The surface this nanobody covers, on a pentapeptide repeat-containing protein from Archaea, is made mostly of loops, with a little helix. It mixes charged and polar side chains with exposed hydrophobic ones. Every structure and every statement about binding here comes from computer prediction, with nothing measured.

The target: MGSDDEPKPLDWSFQGRSGADLHKAIHPNSNFKRCILEEADLTEANFEGSDFSRAAMRGANLMKSNFDNCDFRGADLRKAKMNMADFRNCKLTGADLRGIRGRYAIWQGADWWNAKVDEDLAKVLQKKWRRPESDAPSQD

The starting nanobody: QVQLVESGGGLVRTGGSLRLSCAASGSIGRILVFKWYRQAPGLQREWIATIHDDGVASYASSVEGRFTGSRENEETVYLYLNNLEPEDTAVYYCEVLPAGETPGYWGQGTQVTVSS

Predicted structure:
Amino acid sequence: MGSDDEPKPLDWSFQGRSGADLHKAIHPNSNFKRCILEEADLTEANFEGSDFSRAAMRGANLMKSNFDNCDFRGADLRKAKMNMADFRNCKLTGADLRGIRGRYAIWQGADWWNAKVDEDLAKVLQKKWRRPESDAPSQD
Amino acid sequence: QVQLVESGGGLVRTGGSLRLSCAASGSIGRILVFKWYRQAPGLQREWIATIHDDGVASYASSVEGRFTGSRENEETVYLYLNNLEPEDTAVYYCEVLPAGETPGYWGQGTQVTVSS
Repeated sequence: MGSDDEPKPLDWSFQGRSGADLHKAIHPNSNFKRCILEEADLTEANFEGSDFSRAAMRGANLMKSNFDNCDFRGADLRKAKMNMADFRNCKLTGADLRGIRGRYAIWQGADWWNAKVDEDLAKVLQKKWRRPESDAPSQD
Repeated sequence: QVQLVESGGGLVRTGGSLRLSCAASGSIGRILVFKWYRQAPGLQREWIATIHDDGVASYASSVEGRFTGSRENEETVYLYLNNLEPEDTAVYYCEVLPAGETPGYWGQGTQVTVSS
């Protein structure tokens, strides 16, 4: 891909954007660090490579969106809708994923074992998106 | 060695239909997900469909109702493209995500051209 094909990065770091409408937005490699995006609509959007570390995203709608290679470390994603979203290669250490809905989400390469997850979700993730052997778990 | 082959592209008139296929071979192991993307010149690659290992498919809203993905077997999926419009002109790519591996495998793409 040439650089001319890449959309301009968005910088909303540290901003209050609750309820924002980002449906079908294309903002790869963007900065949402510590952004407040509670109940925002991020459906069908492409944010690959973006920084959502420590973002407040309770109740956000992330369905069918591309978050490949995103940083969610320390993010609050409680009760977010994540059905059919792609979280490949996400950094999830310290993220709070309790109460999410994530049927058919993709977690390959994401360190979900370092996030706060409901017990039922953890069992599903271990079965299909298993922690790699090289990262042998300290938690069973 | 892993091989991933897309086929079925071609030139078709507006309103026409095509069937794309994506076949994986080699020592790839269990495949968890097949994904379809397309890329028109000068545009970003667009996700259009995902087919899971249980055969359930999901679609981008831009193609839902017109495109149908199905799983032929463990190593092959189809994407049926119906009611094609010129805006569907693109190179269509398949990606496979095998179990246990971080990076997926991509095919070389197959060109779909929809004429007026």

Residues are numbered sequentially along each chain, not by an antibody scheme. Each step mutates the baseline, meaning the best design so far, and is compared with it.

What happens with proline in place of Asp54 and leucine in place of Ser58, both in the binder's CDR2 loop? Asp54 hydrogen-bonds to and rests against the target's Tyr104, while Ser58 touches its Met84. The pair is predicted to bind far worse, and no reliable pose emerges. Proline removes a polar side chain and restricts the backbone, but either mutation could be responsible.

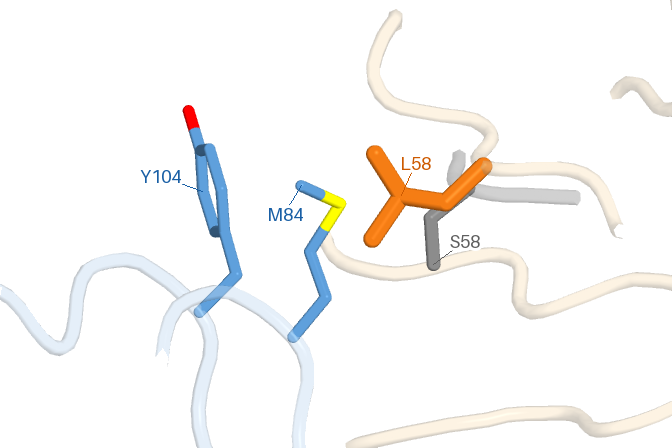
Leucine in place of Ser58 near Met84 and Tyr104, with the old side chain gray, the new one orange and target residues blue. Here and below, any dashes link polar atoms that lie close in one sampled model; the text counts only contacts that most of the models share.

How does histidine fare in place of Leu97? This CDR3 leucine lies against the target's Arg88 and Gln108. Computed binding goes down sharply, leaving the complex without a dependable model. Leucine may fit the hydrocarbon stems of those long side chains better than a flat, more polar ring does.

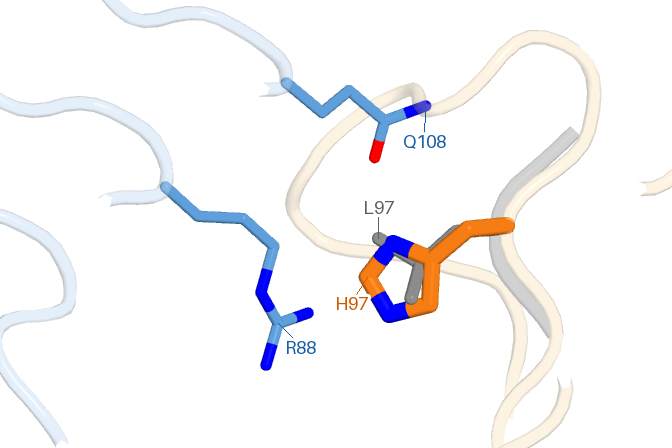
Histidine in place of Leu97, overlaid on the baseline pose, with target Arg88 and Gln108.

What about leucine in place of Asp54, the binder's hydrogen-bonding partner for target Tyr104? It is predicted to be strongly deleterious, and the binder's placement becomes uncertain. The two side chains are similar in shape, so the loss of polarity or charge is a plausible cause.

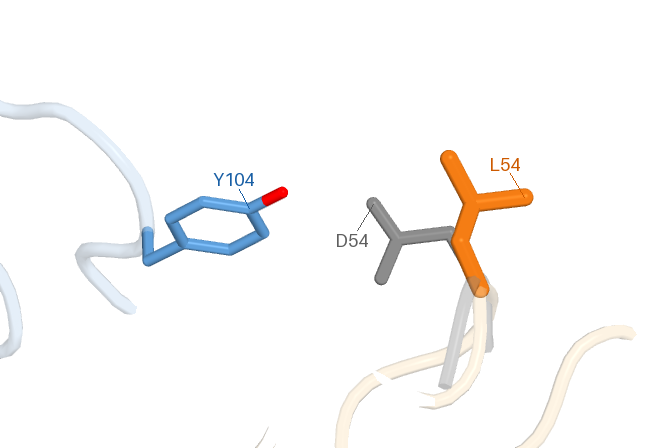
Leucine in place of Asp54, overlaid on the baseline pose, with target Tyr104.

What follows from phenylalanine in place of Pro98 and glutamate in place of Thr102? Within CDR3, Pro98 hydrogen-bonds through its backbone to the target's Gln108, which Thr102 only grazes. This design is far inferior by the score and has no trustworthy pose. The ring or the added charge might disturb the loop, but their effects cannot be separated.

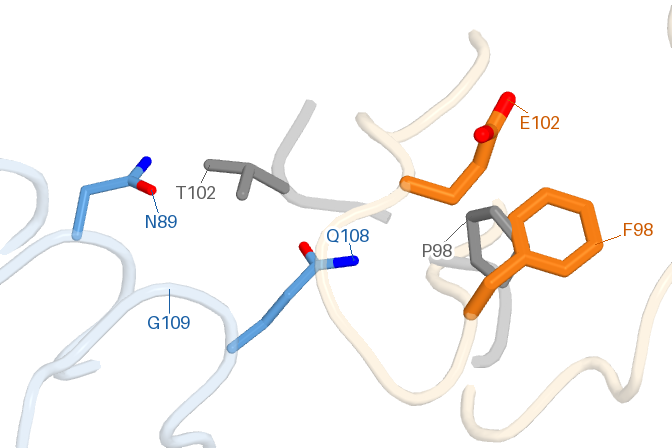
Phenylalanine in place of Pro98 and glutamate in place of Thr102, with target Asn89, Gln108 and Gly109.

How does tryptophan do in place of Asp54, which sits against the target's aromatic Tyr104? It is predicted to bind much worse, with no convincing docked arrangement. Aromatic rings can stack, but this turn in the loop may be a poor home for a large hydrophobic group.

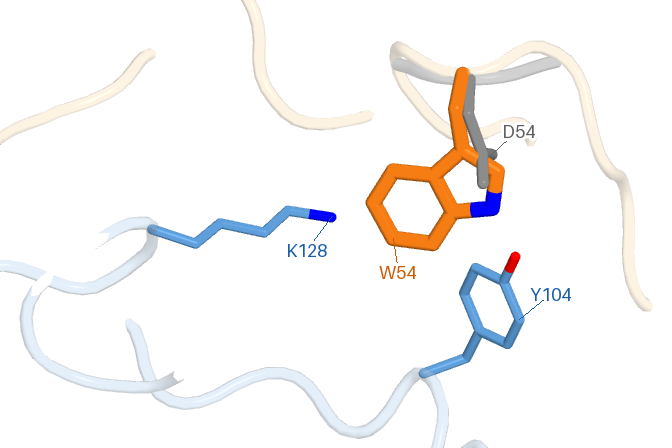
Tryptophan in place of Asp54, overlaid on the baseline pose, with target Tyr104 and Lys128.

And asparagine in place of Asp53, together with alanine in place of Pro98? Asp53 of CDR2 forms a salt bridge with the target's Lys128, and Pro98 has its backbone bond to Gln108. Computed binding goes down steeply, and the pose is unresolved. Neutral asparagine cannot form a salt bridge, which could explain the drop, though alanine may also loosen CDR3.

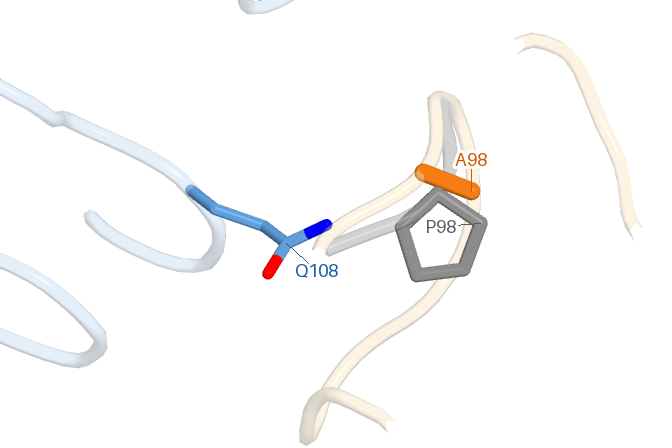
Alanine in place of Pro98, overlaid on the baseline pose, with target Gln108.

What does isoleucine do in place of Asp54, at the contact with target Tyr104? The variant is inferior by the score, though less severely than the other replacements here, and it too lacks a reliable pose. Every substitute has been largely nonpolar, suggesting a preference for a small polar residue. Aspartate often supports tight turns, so loop shape could be involved.

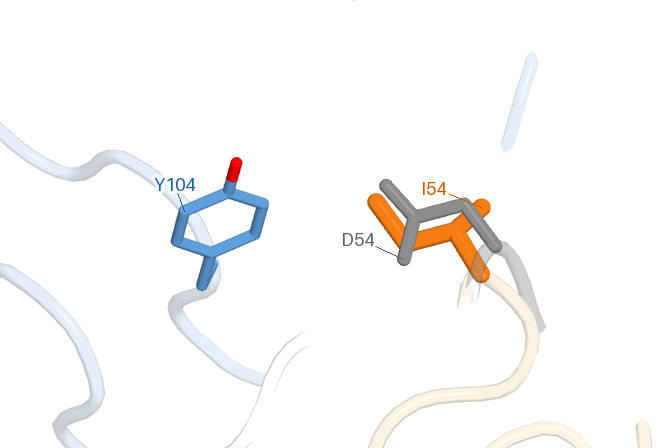
Isoleucine in place of Asp54, with target Tyr104.

What comes of arginine in place of Glu101, a CDR3 residue with no consistent target contact? The mutation is predicted to be highly deleterious, and no clear binding position is found. Direct contacts do not explain this. Possibly the reversed charge is unwelcome in a loop that faces the target's positive Arg88.

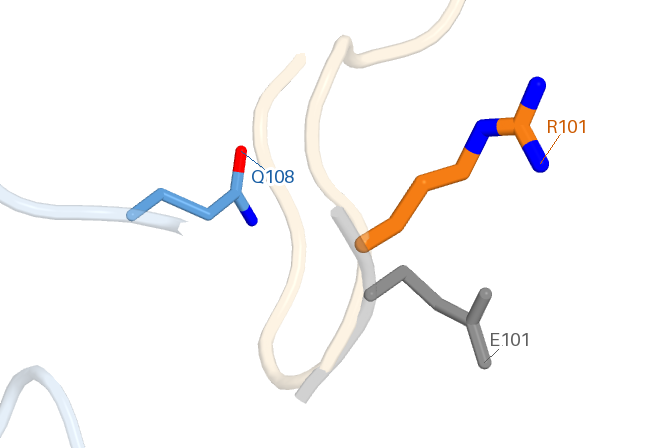
Arginine in place of Glu101, overlaid on the baseline pose, with target Gln108.

How about methionine in place of Glu95, the CDR3 residue that forms a salt bridge with target Arg88? It is predicted to bind worse, and its pose is in doubt. Methionine offers similar reach without the charge, so the missing ion pair is the likely cost.

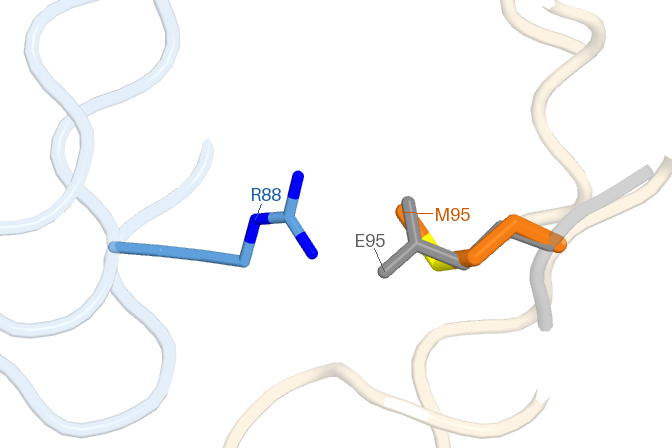
Methionine in place of Glu95, overlaid on the baseline pose, with target Arg88.

What is the effect of methionine in place of His52 and isoleucine in place of Val56? Both CDR2 residues lean on the target's Tyr104. Computed binding goes up substantially, and this design becomes the baseline. Both new side chains also meet Tyr104, probably giving its ring a better hydrophobic fit, although neither can be credited alone. Asp54 loses its contacts with that tyrosine, so its hydrogen bond appears dispensable, at least in this setting.

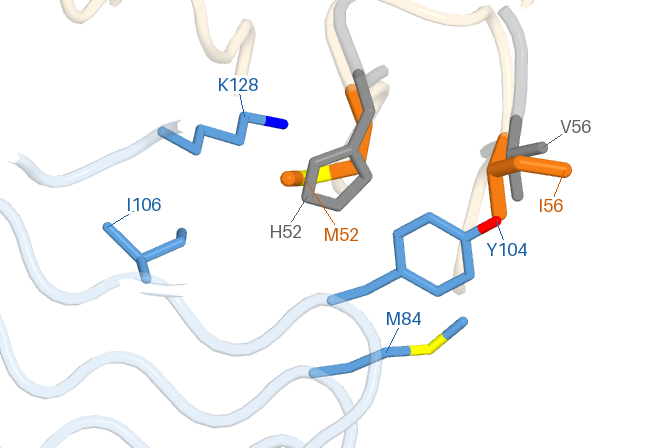
Methionine in place of His52 and isoleucine in place of Val56, with target Met84, Tyr104, Ile106 and Lys128.

What happens to CDR3 with serine in place of Gly100? In the current baseline, this glycine's backbone hydrogen-bonds to the target's Gln108. The mutation is predicted to be deleterious. Serine only brushes Gln108, and the binder's Glu101 loses a backbone bond to it while Ala99 gains one. That reshuffling suggests glycine allows a loop shape that serine finds harder to adopt.

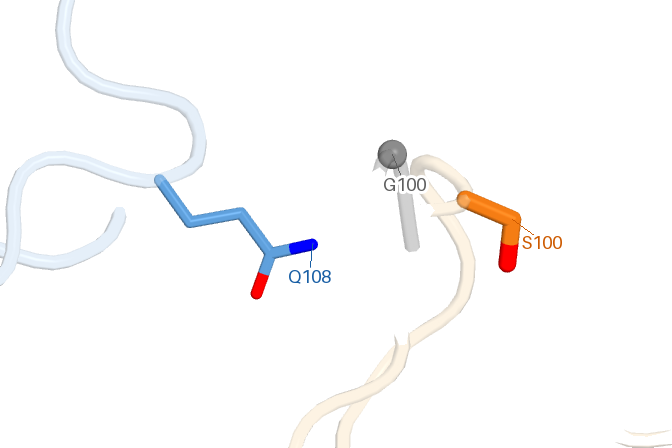
Serine in place of Gly100, with target Gln108.

How does the binder respond to alanine in place of Glu95, the salt-bridge partner of target Arg88? The result is far inferior by the score, with no credible pose. Alanine, like methionine, removes the negative charge, which points again to the ion pair. That charge may also offset the binder's Lys35, which sits close to the same arginine.

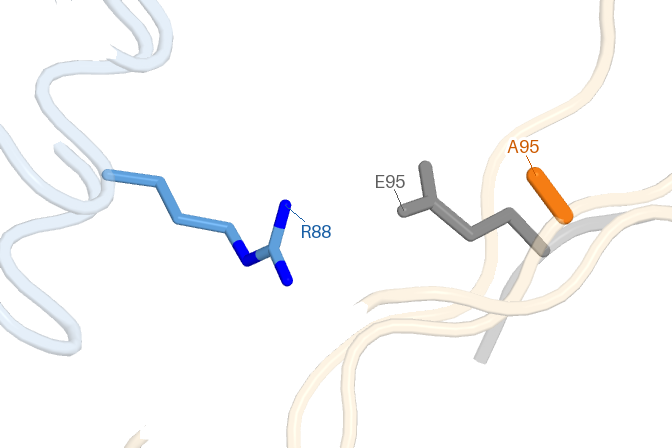
Alanine in place of Glu95, with target Arg88.

What about leucine in place of Pro98 and serine in place of the binder's Gly104? The proline's backbone bonds to target Gln108, and the glycine makes only glancing contact with Arg88. Together they are predicted to be about neutral, so the baseline stays. Leucine keeps the backbone bond, and serine remains at the fringe of Arg88. Proline itself therefore seems unnecessary for that bond, which leaves more room for blaming the partner mutations in its earlier pairings.

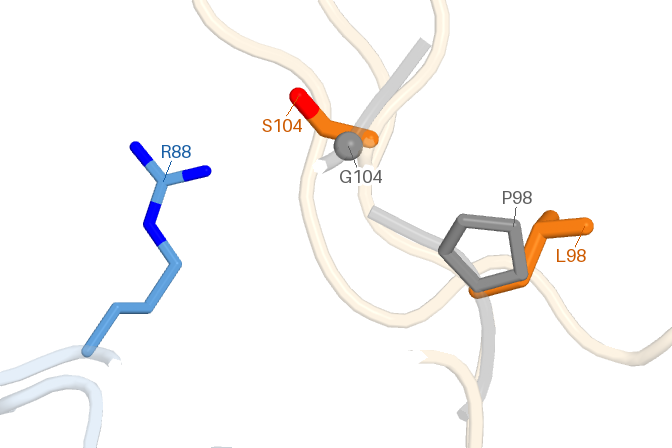
Leucine in place of Pro98 and serine in place of Gly104, with target Arg88.

What does tyrosine do in place of Ser58, the small CDR2 residue touching target Met84? It is predicted to bind better and is carried forward. The new ring contacts both Met84 and the target's Tyr104, and the side chain hydrogen-bonds to the backbone of Tyr104. Tyrosine seems to suit a spot that offers hydrophobic surface with a polar anchor within reach.

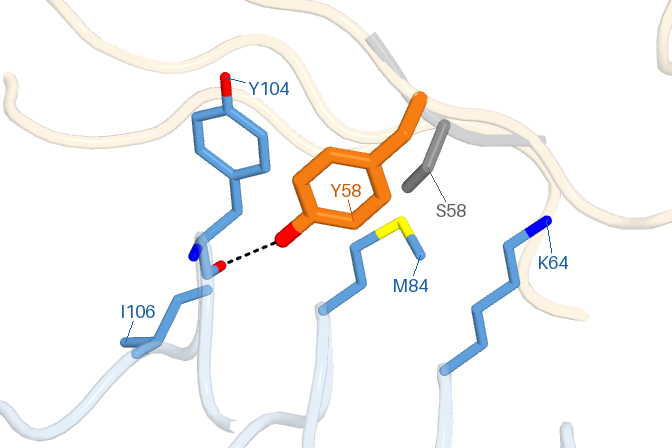
Tyrosine in place of Ser58, with target Lys64, Met84, Tyr104 and Ile106.

What results from tyrosine in place of Leu97 and leucine in place of Thr102? Leu97 rests on the target's Arg88 and Gln108, and Thr102 now lies against its Asn89. Computed binding goes down, and neither mutation is kept. Tyr97 hydrogen-bonds to target Asp86 and still touches Arg88, Leu102 makes a backbone bond to Arg88, and the binder's Lys35 is no longer close to that like charge. These apparent gains do not explain the decline. Lost packing against Gln108 and Asn89 might, with the blame undivided between the mutations.

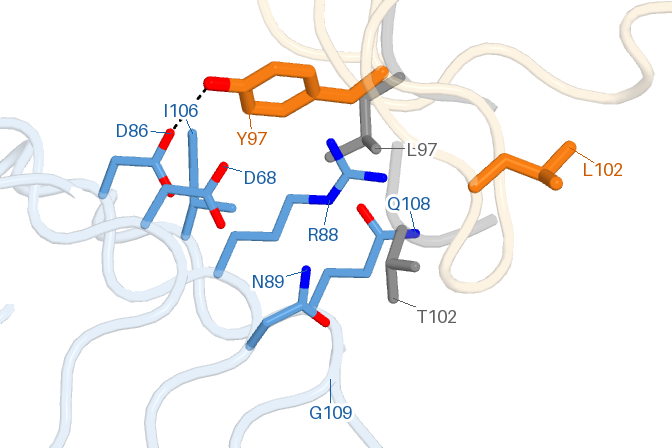
Tyrosine in place of Leu97 and leucine in place of Thr102, with target Asp68, Asp86, Arg88, Asn89, Ile106, Gln108 and Gly109.

How do valine in place of Thr50 and isoleucine in place of Tyr58 fare in CDR2? Thr50 scarcely reaches the target's Ile106, while Tyr58 contacts Met84 and Tyr104 and bonds to the latter's backbone. The pair is predicted to bind far worse. Valine stays just as marginal, and isoleucine keeps both packing partners but cannot make the hydrogen bond. Losing tyrosine's ring and hydroxyl is the likelier cause, although valine may contribute.

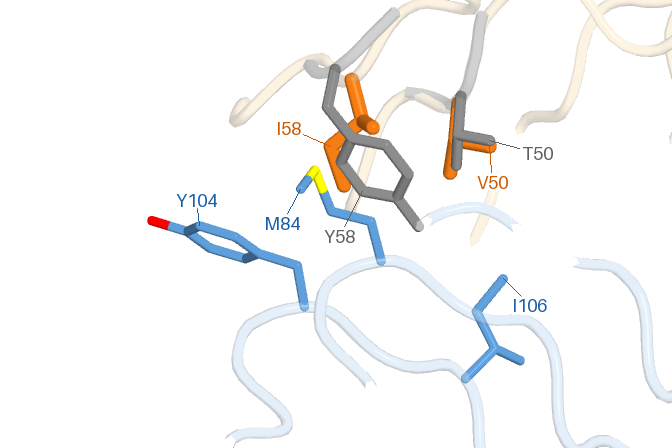
Isoleucine in place of Tyr58 and valine in place of Thr50, with target Met84, Tyr104 and Ile106.

The best design overall carries methionine in place of His52, isoleucine in place of Val56 and tyrosine in place of Ser58. It is predicted to bind far better than the start, with a confidently modelled interface.

Its sequence: QVQLVESGGGLVRTGGSLRLSCAASGSIGRILVFKWYRQAPGLQREWIATIMDDGIAYYASSVEGRFTGSRENEETVYLYLNNLEPEDTAVYYCEVLPAGETPGYWGQGTQVTVSS

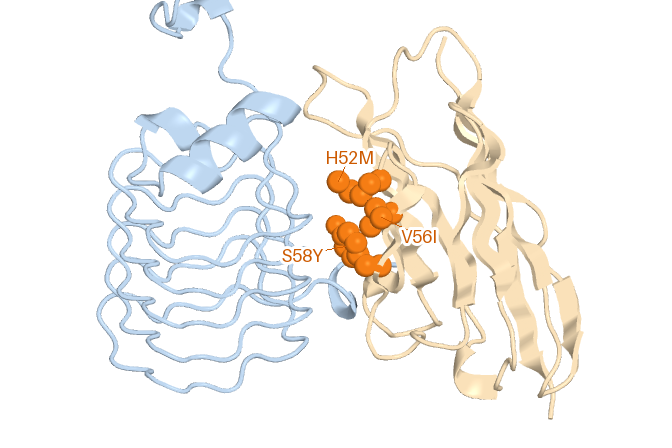
The final complex, with the target pale blue, the binder pale orange and side chains that differ from the start as orange spheres.

So what does this target want? The predictions favor hydrophobic and aromatic cover from CDR2 over its Met84 and Tyr104: isoleucine at binder position 56, and a tyrosine at 58 that can also bond to the target's backbone. Methionine at 52 arrived with the isoleucine, but is not among the final model's contacts.

Nearby, the predictions favor complementary charges, most clearly the binder's Glu95 against target Arg88. The model also pairs the binder's Asp53 with Lys128, Lys35 with Asp86 and framework Glu64 with Lys64, though no step tests these alone. In CDR3, leucine at 97 and glycine at 100 are preferred, in a loop whose backbone bonds to target Gln108. The predictions argue against hydrophobic residues at binder position 54, removing the charge at 95, polar rings at 97 and arginine at 101.